# Shaping an antibody against a bacterial Se/S carrier-like protein

The target is a bacterial protein annotated as containing a putative Se/S carrier protein-like domain, and the sequence used here may be just one domain of it. The site spans two helical stretches and the neighboring loop and strand residues, mixing lysines, acidic groups and nonpolar surface.

Target sequence: METAEYSVVLFYSTSNALQAEKLFKKTGVAIKLIPVPRQLSSDCGICLRFDRPDEPSVKAILEKKQIEIQGIHPI

Starting antibody Fv, with heavy and light variable domains: VH: EVQLVESGGGLVQPGGSLRLSCAASGYTFSNHQMHWVRQAPGKGLEWIGGIYARSGSTIFSPKFKGRFTISADTSKNTAYLQMNSLRAEDTAVYYCARRSWNLAFDYWGQGTLVTVSS VL: DIQMTQSPSSLSASVGDRVTITCRASSSDDYYLVHWYQQKPGKAPKLLIYSTDNLESGVPSRFSGSRSGTDFTLTISSLQPEDFATYYCQQSLDYTTFGQGTKVEIK

Predicted complex (target, then binder):
Amino acid sequence: METAEYSVVLFYSTSNALQAEKLFKKTGVAIKLIPVPRQLSSDCGICLRFDRPDEPSVKAILEKKQIEIQGIHPI
Amino acid sequence: EVQLVESGGGLVQPGGSLRLSCAASGYTFSNHQMHWVRQAPGKGLEWIGGIYARSGSTIFSPKFKGRFTISADTSKNTAYLQMNSLRAEDTAVYYCARRSWNLAFDYWGQGTLVTVSS
Amino acid sequence: DIQMTQSPSSLSASVGDRVTITCRASSSDDYYLVHWYQQKPGKAPKLLIYSTDNLESGVPSRFSGSRSGTDFTLTISSLQPEDFATYYCQQSLDYTTFGQGTKVEIK
Repeated sequence: METAEYSVVLFYSTSNALQAEKLFKKTGVAIKLIPVPRQLSSDCGICLRFDRPDEPSVKAILEKKQIEIQGIHPI
Repeated sequence: EVQLVESGGGLVQPGGSLRLSCAASGYTFSNHQMHWVRQAPGKGLEWIGGIYARSGSTIFSPKFKGRFTISADTSKNTAYLQMNSLRAEDTAVYYCARRSWNLAFDYWGQGTLVTVSS
Repeated sequence: DIQMTQSPSSLSASVGDRVTITCRASSSDDYYLVHWYQQKPGKAPKLLIYSTDNLESGVPSRFSGSRSGTDFTLTISSLQPEDFATYYCQQSLDYTTFGQGTKVEIK
């Protein structure tokens, strides 16, 4: 039975988070905007959750579109 | 090594349906997306859509949404393209292709020919 | 939909020639990851260049990619006999779109 393991992208602003969601929607990478988990902190209250094995794709897309992030963390 | 093998092509009448299969081996199937690309005789490549096998999530070219569906069976390492309401312009070689982390297609099958003709 | 327009549609060249193929995106508003493929008759496409200018493993260094604005370029610095094929560009960030192809033929 598969267990979902997730990571999140933290952003400096809500605008960055929404920009990232729009970008990923057309690539087919599975993502979801969620509230930032209590154990984490960021400059905005939402983050982008993704399946951990997709991290290389998520990083590549964010870098190519030059979307600034605060970091990527397992949850 | 990575191998992708399409099957299920053949002759079909307009209005008919056909299901193509793409059997994958040599990598962890659930960790990559599988995409379908077709090529009409003497023409260029045309992207249809893809599936992320782990979640079952799909993405489609806006052109093909509604007539074609994509599914996967992770227990068989196989992706499927279900084509309905086929038309003569759907005649093509259909490839499956694995999507790499960089969003390019790094491995392709050999293709299966679908001919839609009365 | 975003269109990728390749030019030229075909070209004739000799071994040793420098060959340049251009792919133009129809919209200037998006950043694109553009990839290049080689296809020989009866065969599946083969990835050459990913993300504009990164050479895929095992691809000869005579192949290179570049970008200027909405124009993406594949260059073959010194054409070899095995390079006669059809070349396709592909963008991957606004759904997926291929260019119409450029056939490189022996002169």

Numbering runs sequentially along each chain and follows no antibody convention. The binding effects described here, like the structures behind them, are computed predictions and have not been measured. Each mutant is made from, and compared with, the incumbent, meaning the best design so far.

## 1. Heavy-chain Trp101Val

What follows when heavy-chain Trp101Val shrinks a large CDR-H3 side chain?

The replacement is predicted to be tolerated, with no gain, so the starting design remains the incumbent. Tryptophan rests against target Ala60 and hydrogen-bonds through its backbone to target Ser57. Valine only grazes target Pro56 and Ser57, while heavy-chain Gln33 gains packing against target Gly28. The large ring appears dispensable in this setting.

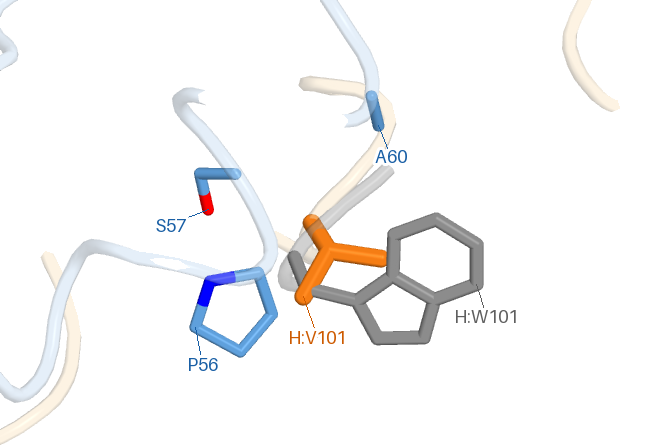
Heavy-chain Trp101Val is shown near target Pro56, Ser57 and Ala60, with the old side chain gray, the new one orange and target residues blue. Each close-up shows one of several predicted models, with close polar atoms joined by dashes; the text counts only contacts that most of the models share.

## 2. Light-chain Tyr95Glu

How does light-chain Tyr95Glu, which adds an acid to CDR-L3, fare?

It is predicted to impair binding and is dropped. Tyrosine lies against target Lys26, and their backbones share a hydrogen bond. Glutamate might seem a natural partner for lysine, but the mutant cannot be placed reliably on the target. Packing against the lysine may matter more here than matching its charge.

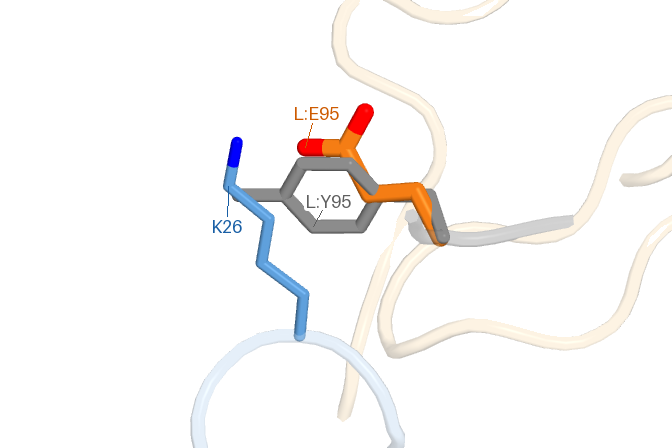
Light-chain Tyr95Glu is overlaid on the earlier design's pose beside target Lys26.

## 3. Heavy-chain Gln33Thr

What does heavy-chain Gln33Thr do in CDR-H1?

This mutant is a poorer predicted binder, and the incumbent stays. Glutamine hydrogen-bonds to the backbone of target Gly28. Threonine is also polar, but it is shorter and branches close to the main chain. Either feature could be responsible, since the mutant's binding geometry is uncertain.

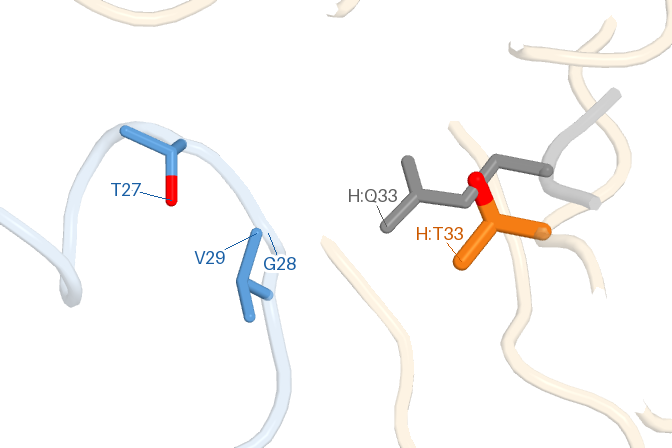
Heavy-chain Gln33Thr appears with target Thr27, Gly28 and Val29.

## 4. Heavy-chain Gln33Ala and light-chain Tyr31Phe

What if heavy-chain Gln33Ala is paired with light-chain Tyr31Phe in CDR-L1?

Predicted binding is about the same, and neither replacement is kept. Alanine gives up the hydrogen bond to target Gly28. Phenylalanine settles against target Lys64 and Lys65, where tyrosine only skimmed Lys65 and Gln66. Light-chain Asp29 gains a salt bridge to target Lys65, and light-chain Leu33 takes over from heavy-chain Leu103 against target Ile61. The light-chain gains may offset a heavy-chain loss, or both replacements may matter little.

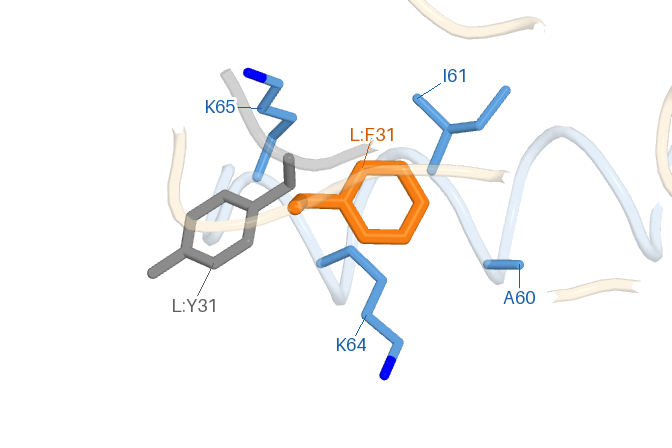
Light-chain Tyr31Phe is shown with target Ala60, Ile61, Lys64 and Lys65, the old binder overlaid on the new pose.

## 5. Heavy-chain Arg54Gly and Leu103Asn

How do heavy-chain Arg54Gly in CDR-H2 and Leu103Asn in CDR-H3 act together?

The pair is predicted to be damaging and is discarded. Arginine forms a salt bridge with target Asp51 and leans on Pro53, while leucine covers target Thr27 and Ile61. The mutant has no dependable modelled position. Removing a charge and making a nonpolar contact polar could each hurt, but their effects cannot be separated.

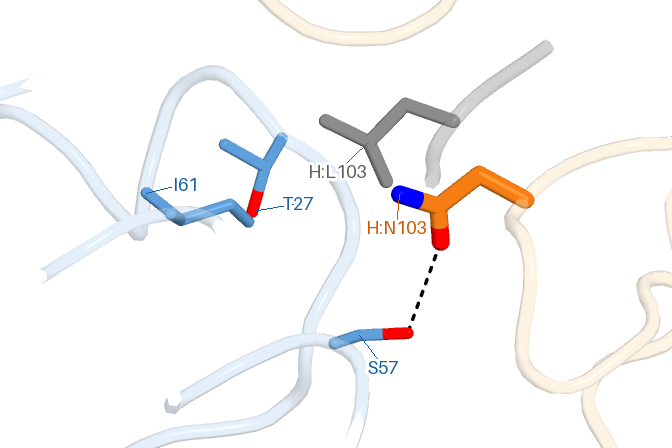
Heavy-chain Leu103Asn is drawn with target Thr27, Ser57 and Ile61.

## 6. Light-chain Tyr95Asp

What is the effect of light-chain Tyr95Asp, with its shorter acid?

It is predicted to impair binding, so tyrosine stays. As with glutamate, no trustworthy arrangement emerges to replace tyrosine's contacts with target Lys26. Neighboring light-chain Asp94 already pairs with that lysine, so another acid plausibly adds little while sacrificing the ring.

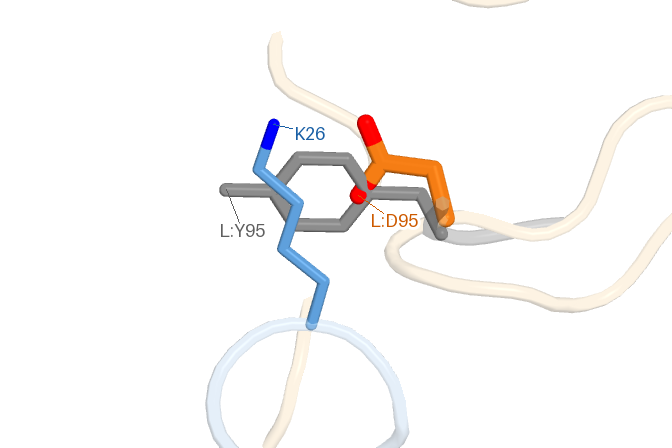
Light-chain Tyr95Asp is superimposed on the earlier design's pose next to target Lys26.

## 7. Light-chain Tyr32Leu

What happens when light-chain Tyr32Leu exchanges a CDR-L1 ring for a branched side chain?

The result is a poorer predicted binder, which is set aside. Tyrosine only brushes target Lys65, and the mutant's placement is unresolved, so the contacts do not explain the loss. The ring might help support the loop's shape.

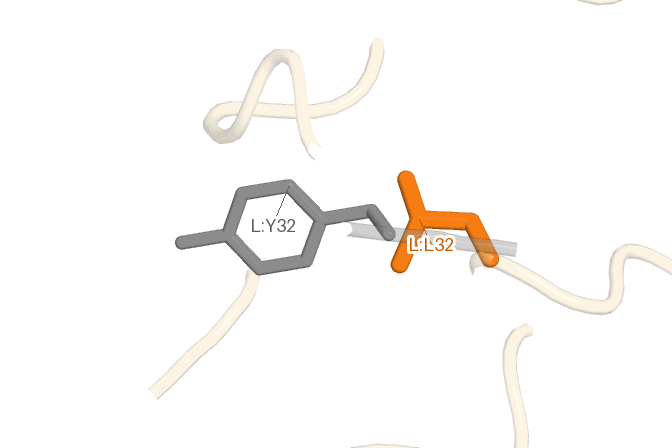
Light-chain Tyr32Leu is shown with no target residue close enough to draw.

## 8. Light-chain Tyr32His

How does the same position respond to light-chain Tyr32His?

Histidine is predicted to be tolerated but does not displace the incumbent. It lies against target Lys64, in place of tyrosine's faint contact with Lys65, while heavy-chain Leu103 loses its packing with target Thr27. Taken with the leucine result, this suggests that a flat ring suits the position.

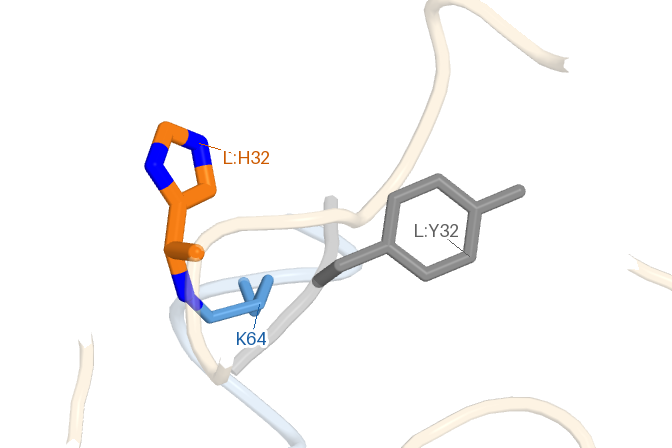
Light-chain Tyr32His appears beside target Lys64, with the old binder superimposed on the new pose.

## 9. Light-chain Asp30Thr and Leu33Phe

What comes of combining light-chain Asp30Thr and Leu33Phe in CDR-L1?

The pair is predicted to improve binding greatly, and this mutant becomes the incumbent. Aspartate had marginal contact with target Lys65, and threonine has no lasting partner. Leucine reached only target Lys64, whereas phenylalanine spreads across Ala60, Ile61 and Lys64. Light-chain Asp29 also gains a salt bridge to target Lys65. Fuller coverage of the helix's nonpolar surface is a plausible cause, although neither replacement is tested alone.

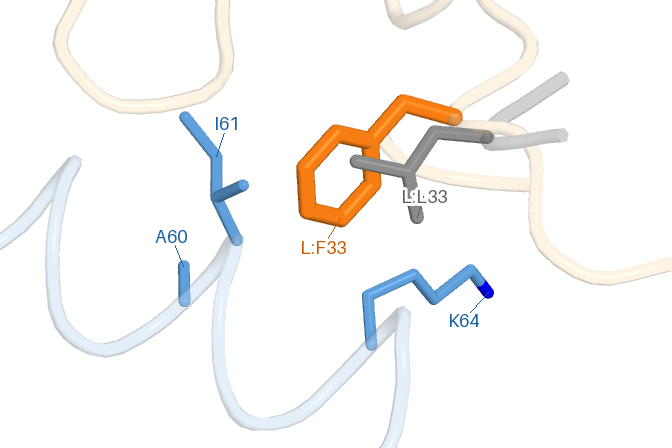
Light-chain Leu33Phe is displayed with target Ala60, Ile61 and Lys64.

## 10. Light-chain Tyr31Ser

In this altered loop, what does light-chain Tyr31Ser do?

It is predicted to be advantageous and is carried forward. In the incumbent, tyrosine now lies against target Lys65 and Gln66, hydrogen-bonding to Gln66 and, through its backbone, to Lys65. Serine keeps the Lys65 interactions and gives up those with Gln66. No added contact explains the gain, but a small side chain may let the loop sit more comfortably.

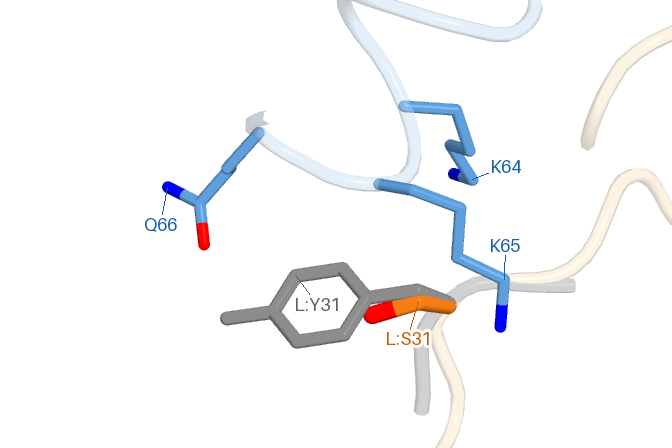
Light-chain Tyr31Ser is seen alongside target Lys64, Lys65 and Gln66.

## 11. Light-chain Tyr95His

How does light-chain Tyr95His, a swap of rings in CDR-L3, turn out?

It is predicted to be severely damaging and is rejected. Histidine retains both the backbone hydrogen bond and the packing with target Lys26, while light-chain Leu93 trades contact with target Lys64 for Leu23. These modest shifts hardly explain so large a loss. Together with the acidic mutants, the result suggests a preference for tyrosine's larger, less polar ring.

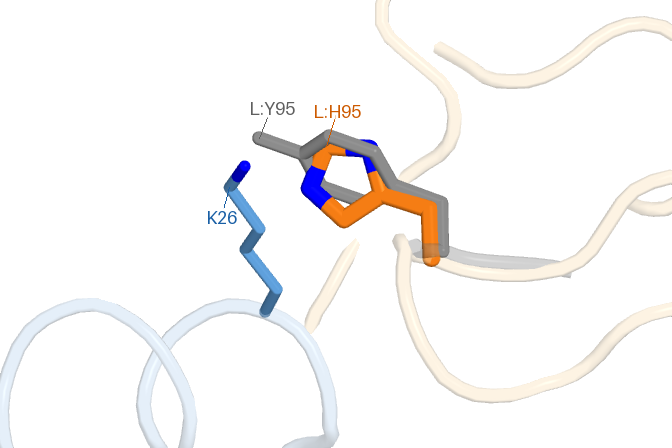
Light-chain Tyr95His is pictured with target Lys26.

## 12. Light-chain Ser31Phe

What follows from light-chain Ser31Phe in CDR-L1?

This mutant is a far poorer predicted binder, so serine remains. The backbone hydrogen bond and packing with target Lys65 disappear, and phenylalanine merely grazes target Lys64. Heavy-chain Ile59 and Leu103 also lose target Thr27, and heavy-chain Trp101 loses target Ala60, suggesting that bulk here shifts the whole interface. Phenylalanine was tolerated in mutant 4, but there it replaced another large ring, in a different loop sequence and alongside another replacement.

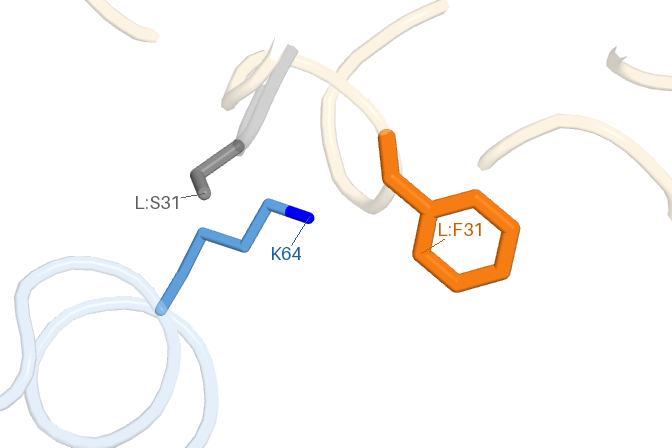
Light-chain Ser31Phe is shown near target Lys64, with the old binder placed on the new pose.

## 13. Heavy-chain Ser55Met and light-chain Leu93Glu

What results from heavy-chain Ser55Met in CDR-H2 together with light-chain Leu93Glu in CDR-L3?

The combination is predicted to be roughly neutral and is not adopted. Serine scarcely reaches target Ala30, whereas methionine contacts Tyr6, Ala30 and Asp51. Glutamate exchanges leucine's packing against target Ile61, Lys64 and Lys65 for a salt bridge to Lys65, while light-chain Asp29 loses its own bridge to that lysine.

Elsewhere, light-chain Tyr32 and Asp94 gain packing with target Lys64 and Lys26, respectively, and heavy-chain Ile59 loses target Lys26 and Thr27. The gains and losses may simply cancel.

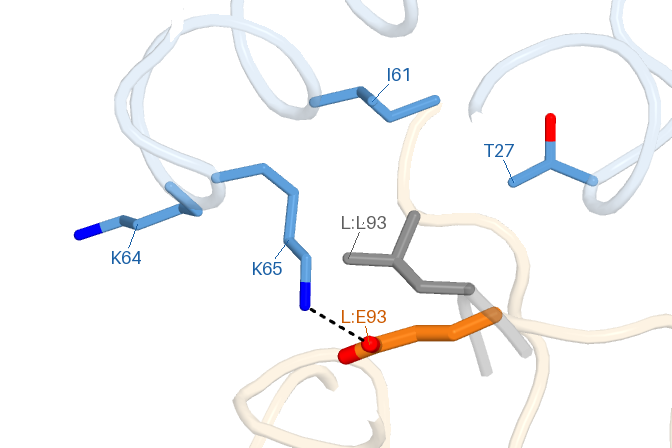
Light-chain Leu93Glu is drawn among target Thr27, Ile61, Lys64 and Lys65.

## 14. Heavy-chain Ser55Ile and Ile59Gly

How does CDR-H2 take heavy-chain Ser55Ile with Ile59Gly?

They are predicted to impair binding sharply, and both are dropped. Serine has little contact with target Ala30, but the original isoleucine lies across target Lys26, Thr27 and Gly28. The mutant cannot be positioned with confidence. Glycine removes that packing surface and adds flexibility, a likely cost, though crowding from the new isoleucine could contribute.

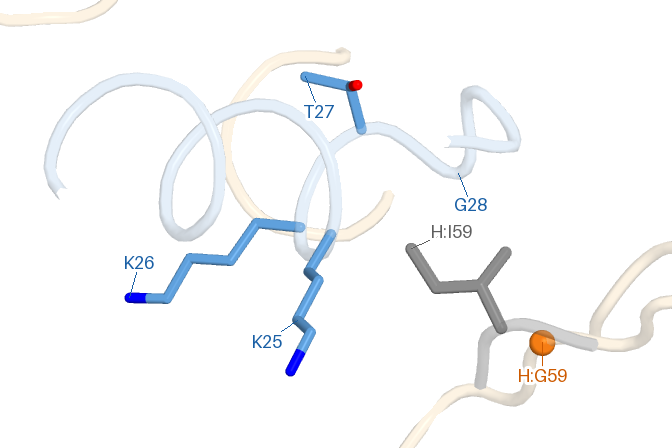
Heavy-chain Ile59Gly appears with target Lys25, Lys26, Thr27 and Gly28.

## 15. Heavy-chain Tyr52Lys

What happens when heavy-chain Tyr52Lys brings a positive charge into CDR-H2?

The mutant is a better predicted binder and takes over as incumbent. Tyrosine, which contacted target Asp54 at the start, now rests on target Ala30 and Asp51 and hydrogen-bonds to Asp51. Lysine keeps the Asp51 packing and forms salt bridges with Asp51 and Asp54. Its flexible, positively charged side chain probably complements this acidic patch better than a neutral hydroxyl does.

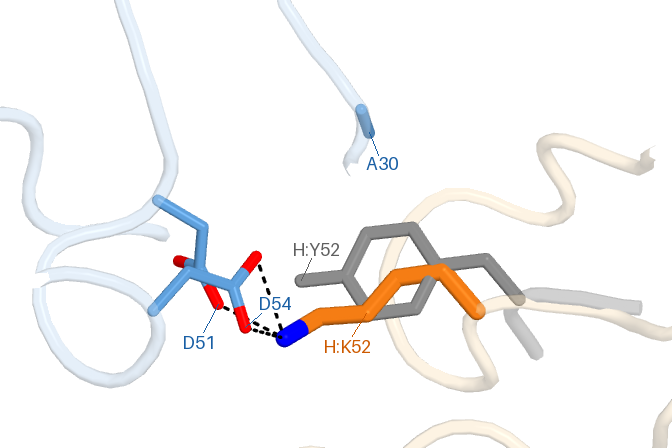
Heavy-chain Tyr52Lys is shown with target Ala30, Asp51 and Asp54.

## 16. Heavy-chain Arg54Lys

What does heavy-chain Arg54Lys do in the same loop?

Although it preserves the charge, it is predicted to be highly damaging, and arginine stays. In the incumbent, arginine bridges target Glu2 and Asp51 and lies against Ala4 and Asp51. Lysine holds only Asp51, and heavy-chain Lys52 loses its packing with that residue. Arginine's broad guanidinium group can probably span acids that lysine's compact tip cannot.

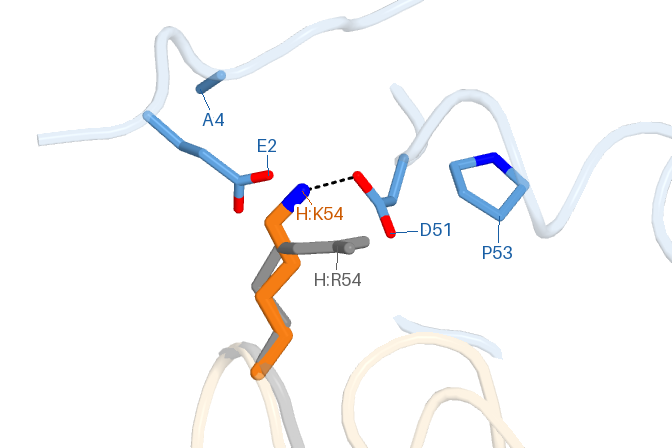
Heavy-chain Arg54Lys is displayed beside target Glu2, Ala4, Asp51 and Pro53.

## 17. Heavy-chain Ser100Pro

How does heavy-chain Ser100Pro in CDR-H3 fare?

It gives a much poorer predicted binder, leaving the incumbent in place. Serine only skims target Ser57, and proline makes no persistent contact, so direct interactions explain little. Proline restricts the backbone and removes its amide hydrogen, which may reshape the loop. Consistent with that, heavy-chain Leu103 loses its contact with target Thr27.

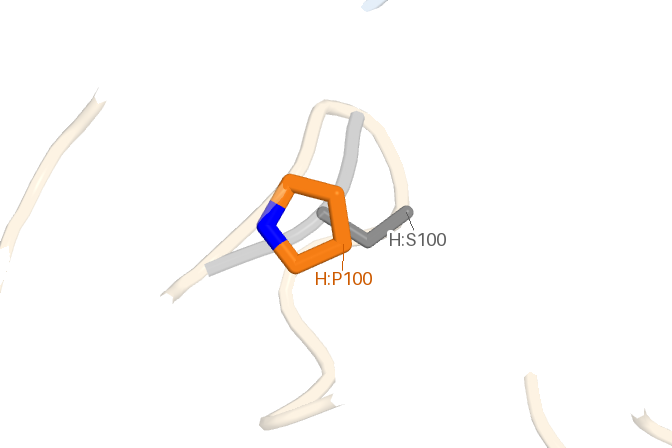
Heavy-chain Ser100Pro is shown without target residues, none being near enough to draw.

## The final design and what the target wants

The best design is mutant 15, a far better predicted binder than the start, with a confidently modelled interface. It carries light-chain Asp30Thr, Tyr31Ser and Leu33Phe, plus heavy-chain Tyr52Lys.

Final sequence: VH: EVQLVESGGGLVQPGGSLRLSCAASGYTFSNHQMHWVRQAPGKGLEWIGGIKARSGSTIFSPKFKGRFTISADTSKNTAYLQMNSLRAEDTAVYYCARRSWNLAFDYWGQGTLVTVSS VL: DIQMTQSPSSLSASVGDRVTITCRASSSDTSYFVHWYQQKPGKAPKLLIYSTDNLESGVPSRFSGSRSGTDFTLTISSLQPEDFATYYCQQSLDYTTFGQGTKVEIK

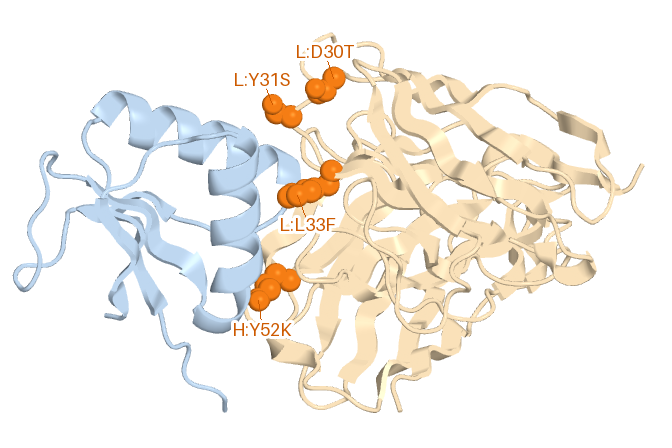
The whole final complex is shown with the target pale blue, the binder pale orange and side chains that differ from the start as orange spheres.

At the acidic patch of target Glu2, Asp51 and Asp54, the predictions favor positive side chains: lysine at heavy-chain 52 and specifically arginine at heavy-chain 54.

Along target Lys26 to Gly28, they favor packing from light-chain Tyr95 and heavy-chain Ile59 and Leu103. Hydrogen bonds to the target backbone come from light-chain Tyr95 and heavy-chain Gln33 and Arg99, while light-chain Asp94 meets the lysine's charge.

On the helix bearing target Ala60, Ile61, Lys64 and Lys65, the favored arrangement has nonpolar light-chain Phe33, introduced together with Thr30, and Leu93. A small serine suits light-chain 31, and light-chain Asp29 pairs with target Lys65.

The predictions argue against acids or histidine at light-chain 95, renewed bulk at light-chain 31, leucine at light-chain 32, threonine at heavy-chain 33 and proline at heavy-chain 100. Glycine at heavy-chain 54 or 59 and asparagine at heavy-chain 103 also look unfavorable, though that evidence comes only from paired replacements.